User: What surface does this nanobody cover on its target, a response regulatory domain-containing protein from Hyphomicrobiales?

Target: MNIQSILVVDDDENDQFICEYTIRKYDPSIRILKAFDGSEALDILHRETPDAIILDINMPVMNGFEFLDRYAEEFEVHAPVVAMLTSSHLGKDRERAMQYSFVKSYFEKPLQADHLRIMAELLDE

Starting nanobody: QVQLQESGGGLVQAGGSLRLSCAASGSIPRKVLMGWYRQAPGKQREFVAISVGSKSEYAGSVKGRFTISRDNAKNTVYLQMNSLEPEDTAVYYCNVWTEDGDYWGQGTQVTVSA

This is the structural model for those sequences.
């Protein structure tokens, strides 16, 4: 199944640019939505549900876990695939992230084509 | 429009080093992603390294051995390749991506002999 839309949540402009580059090279037809913090991400998600969310953990104001708590609590319908994309190598962060039912993957930066392929396979489930 | 010229490829013995350069000319925006890909015979082109702003990222197979760097004044990106192994043998392509286009060099051959 093809991914048609992705929301990228990351406060770093360079990481956002790397994600955009990688997604466009993988499939230029994918619509990319961008949020630079968790609050902006929640605002977008109230208006539309993307096929996938790529979410950084380490963000100021509202970090990735705070976002996940709010997303779980405030929304009845979730994106079918939420993938973490982070620089963290901590096992506790992975364990915590994977406790959310809609979090399907935990990837290390940078985003790569193989990550997108895995997300597309998960979307079929 | 952007023009790319790679240089620095060649033949080197295993354990050796090479430095690739890619000079970009034409209309170069301030926000650009510059990177390196490689393609060995009979294989698909694969990611090696990218640089944007102060961020650099690497393929796992080259991490710790290769270093990407930029000279923004010269619009040039470099790839320092250390501890080269025969499996690093490939044509190395410079890639520049902007909002306006995706540009590729013609490639430079790197051959690593045992």

Model: Mainly a helical face, with hydrophobic Phe17, Ile18 and Tyr21 in the middle. Asp12, Glu13, Asn14 and Asp15 form an acidic, polar end, Glu20, Arg24 and Lys25 lie toward the other end, and a loop carrying Pro110 runs alongside. Numbering is sequential along each chain, not an antibody scheme. All structures and outcomes here are computed from predicted complexes rather than measured.

User: Take L33P+S54N+E57H+D102G. Binder Leu33 rests on target Phe17, Ile18 and Tyr21, and Ser54 grazes Asn14. Glu57 meets Pro110 near Asp15, and Asp102 forms a salt bridge with Lys25.

Model: Computed binding goes down sharply, and no reliable pose emerges. Proline may distort the strand and glycine cannot keep the salt bridge, but neither effect is isolated.

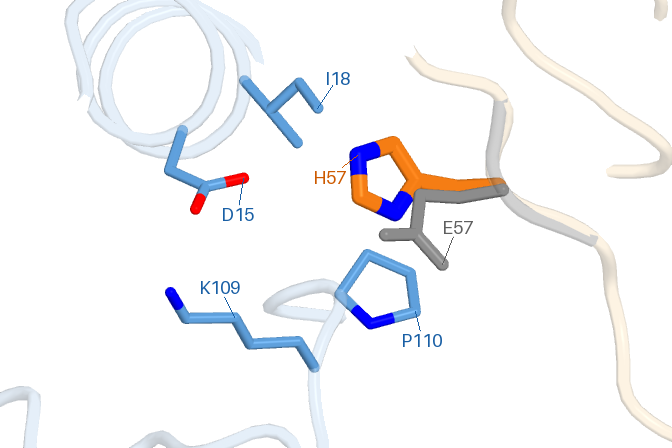
E57H near Asp15 and Pro110, overlaid on the earlier pose, with the old side chain gray, the new one orange and target residues blue. Here and below, any dashes link polar atoms that lie close in one sampled model; the description keeps to bonds found in a majority of the models.

User: What about N95T? Asn95 in CDR3 hydrogen bonds to target Tyr21.

Model: Computed binding is about level, so the starting design remains the current lead. Threonine only brushes Tyr21, and binder Tyr37 loses its hydrogen bond and packing there too. Those contacts appear dispensable.

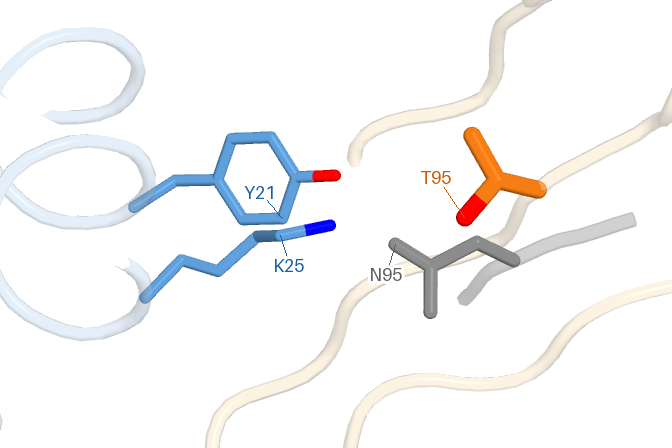
N95T beside target Tyr21 and Lys25.

User: And L33F+G53K+W97Y+D102W? Binder Leu33 and Trp97 share target Phe17 and Tyr21, Gly53 skims Asn14, and Asp102 pairs with Lys25.

Model: This mutant is far inferior by the score, with no dependable placement. Reshaping two central side chains might spoil the fit, though the other changes could matter as much.

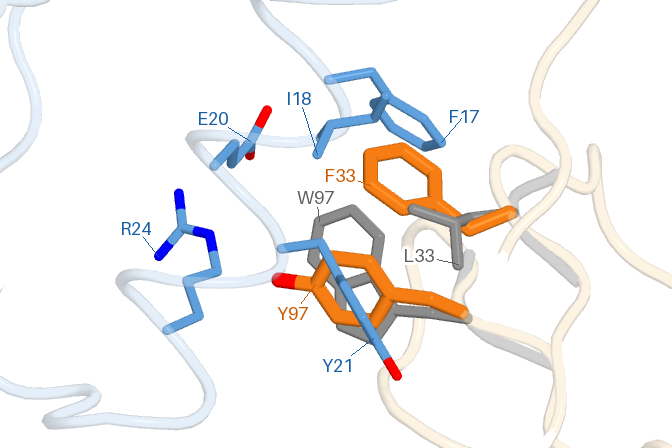
W97Y and L33F by target Phe17, Ile18 and Tyr21, superimposed on the earlier pose.

User: How does K31T+S54H+E57M+W97K fare? Binder Lys31 engages target Glu13, Asn14 and Phe17, while Trp97 covers Phe17, Glu20, Tyr21 and Arg24. Ser54 is by Asn14, and Glu57 by Pro110.

Model: It is computed to be strongly unfavorable, and the pose is uncertain. Giving up a salt bridge and a broad aromatic surface together is a plausible cause.

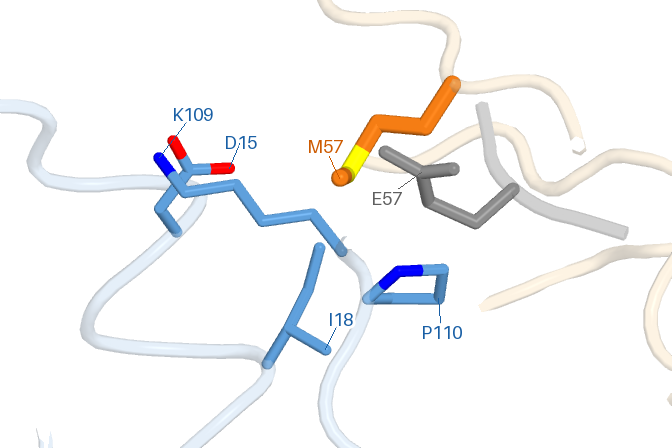
E57M near target Asp15, Ile18 and Pro110.

User: What does E57Y do? Glu57 in CDR2 touches target Pro110 and sits near the like-charged Asp15.

Model: Computed binding goes up, making this the current lead. Tyr57 hydrogen bonds to Asp15 and packs against it, Ile18, Lys109 and Pro110. It probably helps by removing repulsion while filling the space between helix and loop. Elsewhere, binder Lys63 gains a salt bridge to target Glu108, and binder Trp104 leaves Lys25.

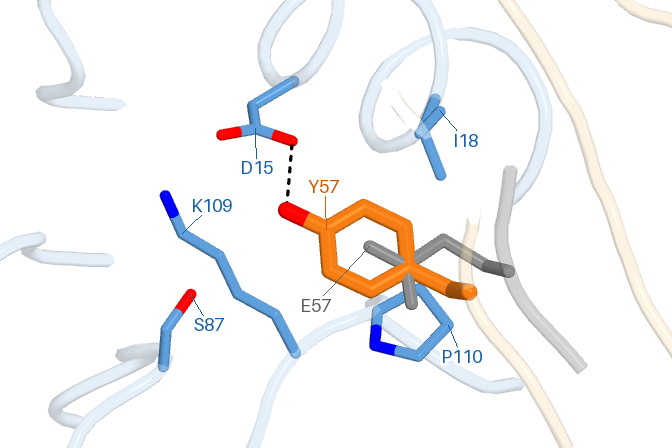
E57Y among target Asp15, Ile18, Lys109 and Pro110.

User: Then Y57P, replacing the ring that spans target Asp15, Ile18, Lys109 and Pro110?

Model: The change is computed to be unfavorable. Proline keeps Ile18 and Pro110 but loses Asp15 and Lys109, presumably because it has neither the reach nor a hydrogen bond donor.

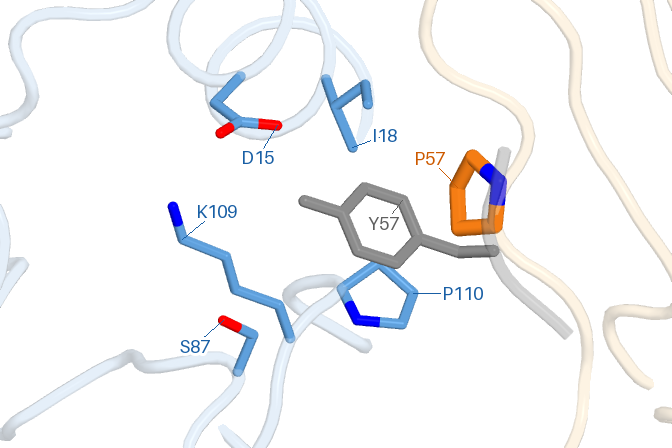
Y57P with target Asp15, Ile18 and Pro110.

User: And Y57S, at that same site between target Asp15 and Pro110?

Model: Serine is inferior to tyrosine by the score. It touches only Pro110, although binder Lys55 picks up Ile18. A hydroxyl on so short a side chain apparently cannot reach Asp15.

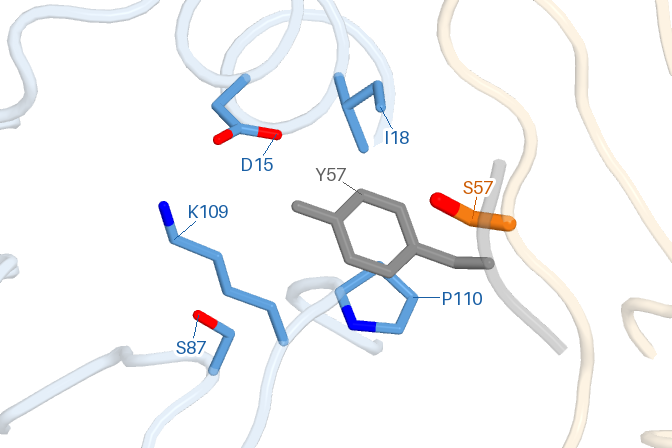
Y57S near target Asp15 and Pro110.

User: Consider K31R+L33R+K55L+Y57F. In the current lead, Lys31 touches just target Phe17, Leu33 covers the hydrophobic middle, Lys55 pairs with Asp12 and Asp15, and Tyr57 hydrogen bonds to Asp15.

Model: Computed binding goes down steeply, leaving no trustworthy pose. Leucine and phenylalanine cannot make those polar bonds, and arginine brings charge to a hydrophobic patch. Any of these could contribute.

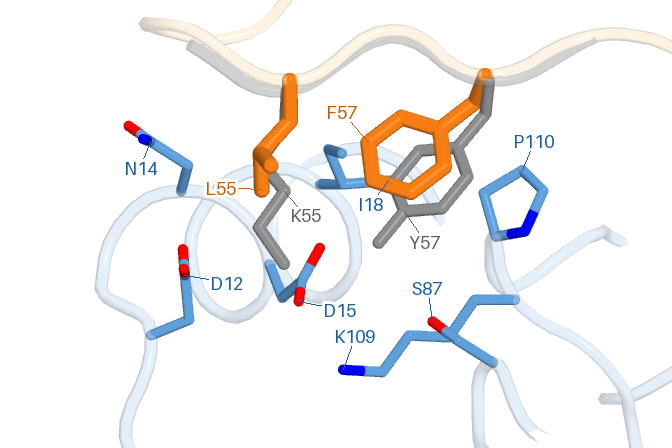
Y57F and K55L near target Asp12 and Asp15, overlaid on the earlier pose.

User: What about K31I alone? That CDR1 lysine leans on target Phe17.

Model: It is computed to be unfavorable. Ile31 makes no lasting contact, and while binder Val32 moves onto Phe17, Leu33 loses Phe17, Ile18 and Tyr21. The branched side chain may unsettle how CDR1 sits.

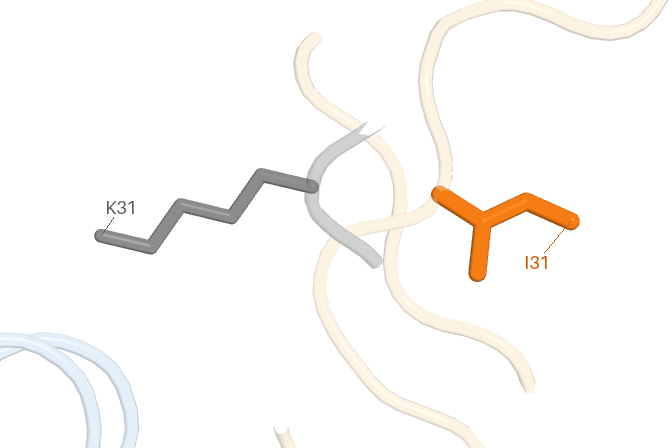
K31I with the old binder overlaid on the new pose and no target residue near enough to draw.

User: And E99R? Glu99 in CDR3 has no consistent contact with the target.

Model: The mutant is superior by the score and becomes the current lead. Arg99 forms a salt bridge with target Glu20 and packs on it and Phe17. That pairing seems to outweigh having the target's positive Arg24 and Lys34 nearby.

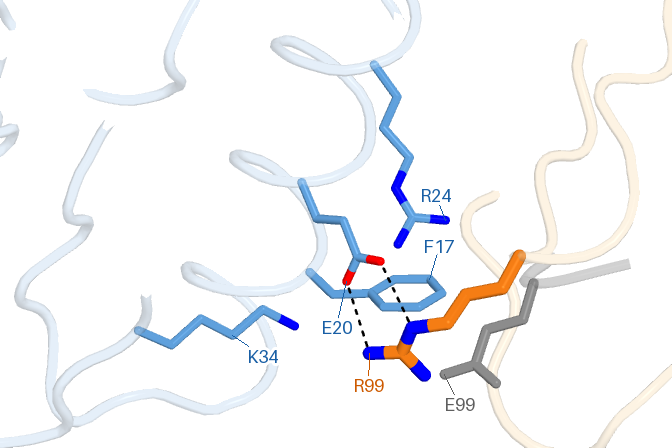
E99R with target Phe17, Glu20, Arg24 and Lys34.

User: What happens with S54T? Ser54 in CDR2 just grazes target Asn14.

Model: Computed binding is essentially unchanged, so serine stays. Threonine makes the same glancing contact, and its extra methyl seems to find nothing to pack against.

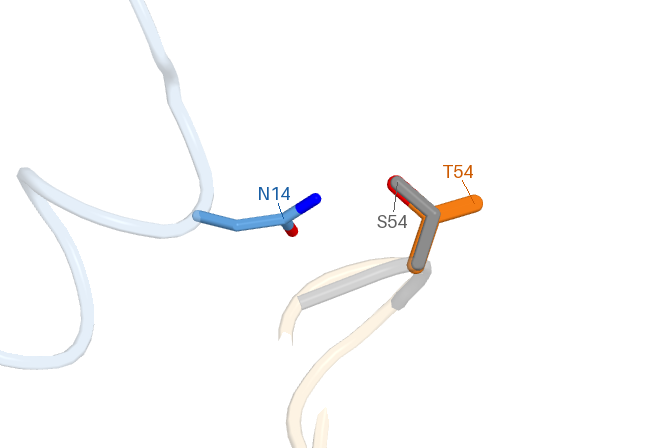
S54T beside target Asn14.

User: Take V32Y+I50V+K55N+R99E. Binder Val32 skims target Phe17, Ile50 meets Ile18 and Pro110, Lys55 pairs with Asp12 and Asp15, and Arg99 with Glu20.

Model: Computed binding goes down. Tyr32 still only skims Phe17, Val50 hardly reaches Ile18, Asn55 makes hydrogen bonds in place of salt bridges, and Glu99 loses contact. Binder Tyr37 also drops its bond to Tyr21. Undoing E99R likely explains some of the decline.

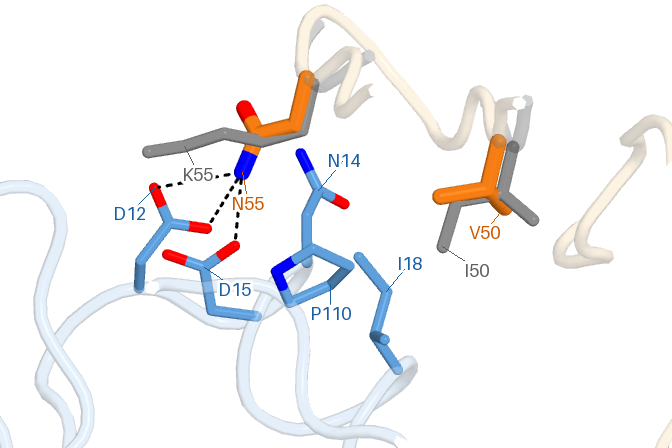
K55N and I50V near target Asp12, Asp15 and Ile18.

User: How about L33E+G53L+S54N+Y57L? Binder Leu33 sits on the hydrophobic middle, Gly53 and Ser54 border target Asn14, and Tyr57 spans Asp15 to Pro110.

Model: The combination is computed to be very unfavorable, without a convincing pose. Burying an acid and removing the tyrosine are both suspects, but cannot be separated here.

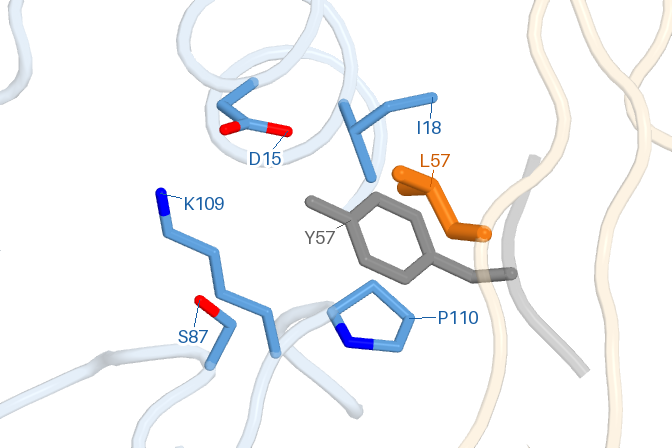
Y57L near target Asp15, Ile18 and Pro110.

User: And Y57N alone, where tyrosine bonds to target Asp15 and lies against Ile18, Lys109 and Pro110?

Model: It is far inferior by the score. Asn57 retains only Pro110, suggesting again that the site favors a large ring. The contacts don't explain why it falls further than serine.

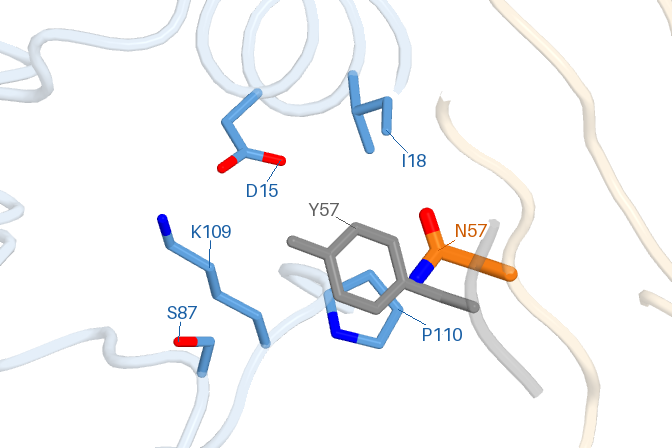
Y57N among target Asp15, Lys109 and Pro110.

User: What of L33M+S56I+G101A+D102E? Binder Leu33 touches target Phe17, Ile18 and Tyr21, and Asp102 pairs with Lys25. Ser56 and Gly101 have no regular contacts.

Model: These changes are computed to be favorable, and all four enter the current lead. Met33 keeps leucine's partners, while Ile56 and Ala101 stay off the target. Glu102 keeps the salt bridge, packs on Lys25 and Tyr21, and hydrogen bonds to Tyr21 as binder Tyr37 and Asn95 stop doing so. Binder Lys55 adds packing on Asp12. Glutamate's longer reach may help, but no single change can be credited.

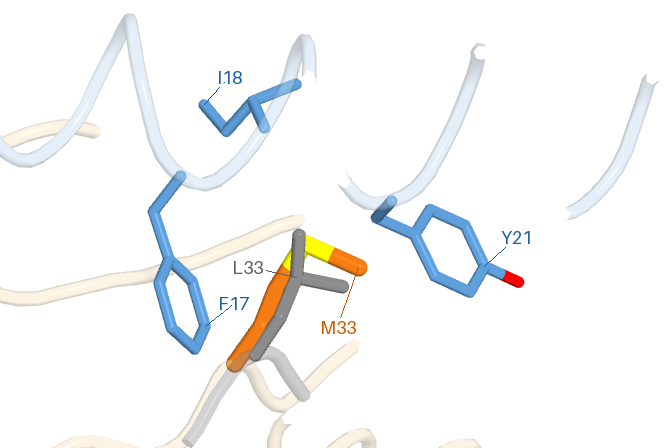
L33M against target Phe17, Ile18 and Tyr21.

User: What does V32D do? Val32 in CDR1 lightly touches target Phe17.

Model: Computed binding goes down. Asp32 touches just as lightly, but neighboring Lys31 loses the Glu13 salt bridge, Asn14 hydrogen bond and Phe17 packing that it has in the current lead. The acid may divert the lysine or shift the loop.

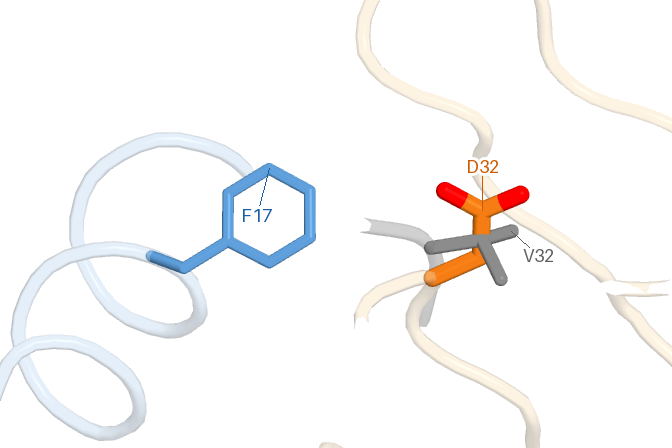
V32D near target Phe17.

User: Consider K31H+M33D+Y57A+R99K. Binder Lys31 pairs with target Glu13, Met33 covers the hydrophobic middle, Tyr57 bonds to Asp15, and Arg99 holds Glu20 and makes a backbone hydrogen bond with Arg24.

Model: The mutant is greatly inferior by the score, and it docks differently. His31 and Lys99 have no stable contacts, Asp33 bonds to Tyr21, and Ala57 lies on Phe17 and Ile18. Probably too many anchors change at once to hold the pose.

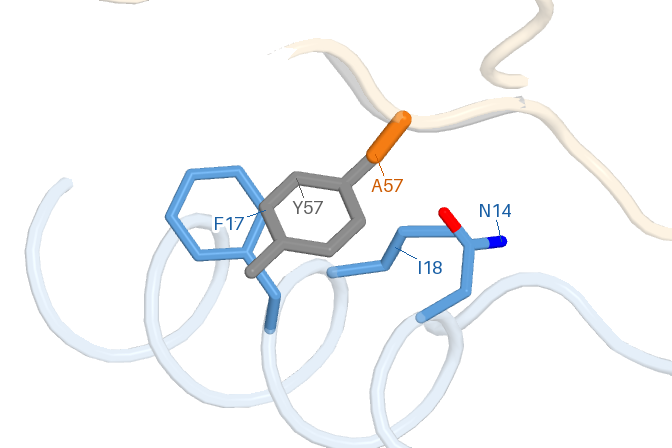
Y57A near target Asn14, Phe17 and Ile18, with the old binder overlaid on the new pose.

User: And V32F+Y57V+W97I+R99V? Binder Val32 grazes target Phe17, Tyr57 spans Asp15 to Pro110, Trp97 covers Phe17, Glu20 and Tyr21, and Arg99 pairs with Glu20.

Model: Computed binding goes down heavily. Phe32 loses contact, Val57 keeps only Pro110, and Ile97 only Tyr21. Val99 retains Phe17 and the backbone bond to Arg24, but no salt bridge. Binder Met33, Ile50 and Lys55 also shed contacts, so the shorter side chains likely loosen the whole interface.

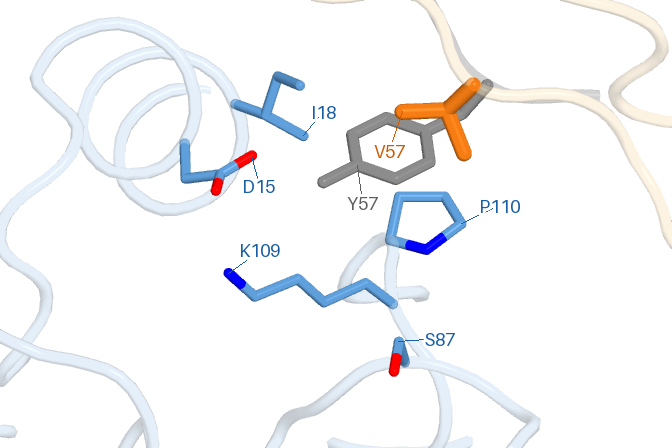
Y57V near target Asp15, Ile18 and Pro110.

User: Which design is best overall, and what does this target want?

Model: The best carries L33M+S56I+E57Y+E99R+G101A+D102E. It is far superior to the start by the score, with a confidently predicted interface.

Final nanobody: QVQLQESGGGLVQAGGSLRLSCAASGSIPRKVMMGWYRQAPGKQREFVAISVGSKIYYAGSVKGRFTISRDNAKNTVYLQMNSLEPEDTAVYYCNVWTRDAEYWGQGTQVTVSA

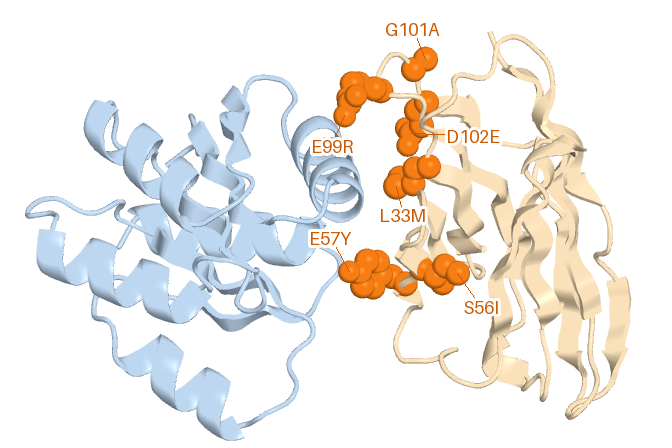
The final complex, with the target pale blue, the binder pale orange and side chains that differ from the start as orange spheres.

The predictions favor hydrophobic cover over target Phe17, Ile18 and Tyr21, supplied by binder Met33, Ile50, Val52 and Trp97. Around it they favor complementary charges: binder Lys31 for Glu13, Lys55 for Asp12 and Asp15, Arg99 for Glu20, and Glu102 for Lys25.

The clearest evidence, from single changes, supports arginine at binder position 99 and tyrosine at 57, where a ring and hydroxyl link the target's helix and loop. Positions 54 and 95 tolerate threonine. The predictions argue against small side chains or an acid at 57, isoleucine at 31 and aspartate at 32. Charge or proline at 33 and replacing Trp97 also look risky, though those appear only in combined mutants.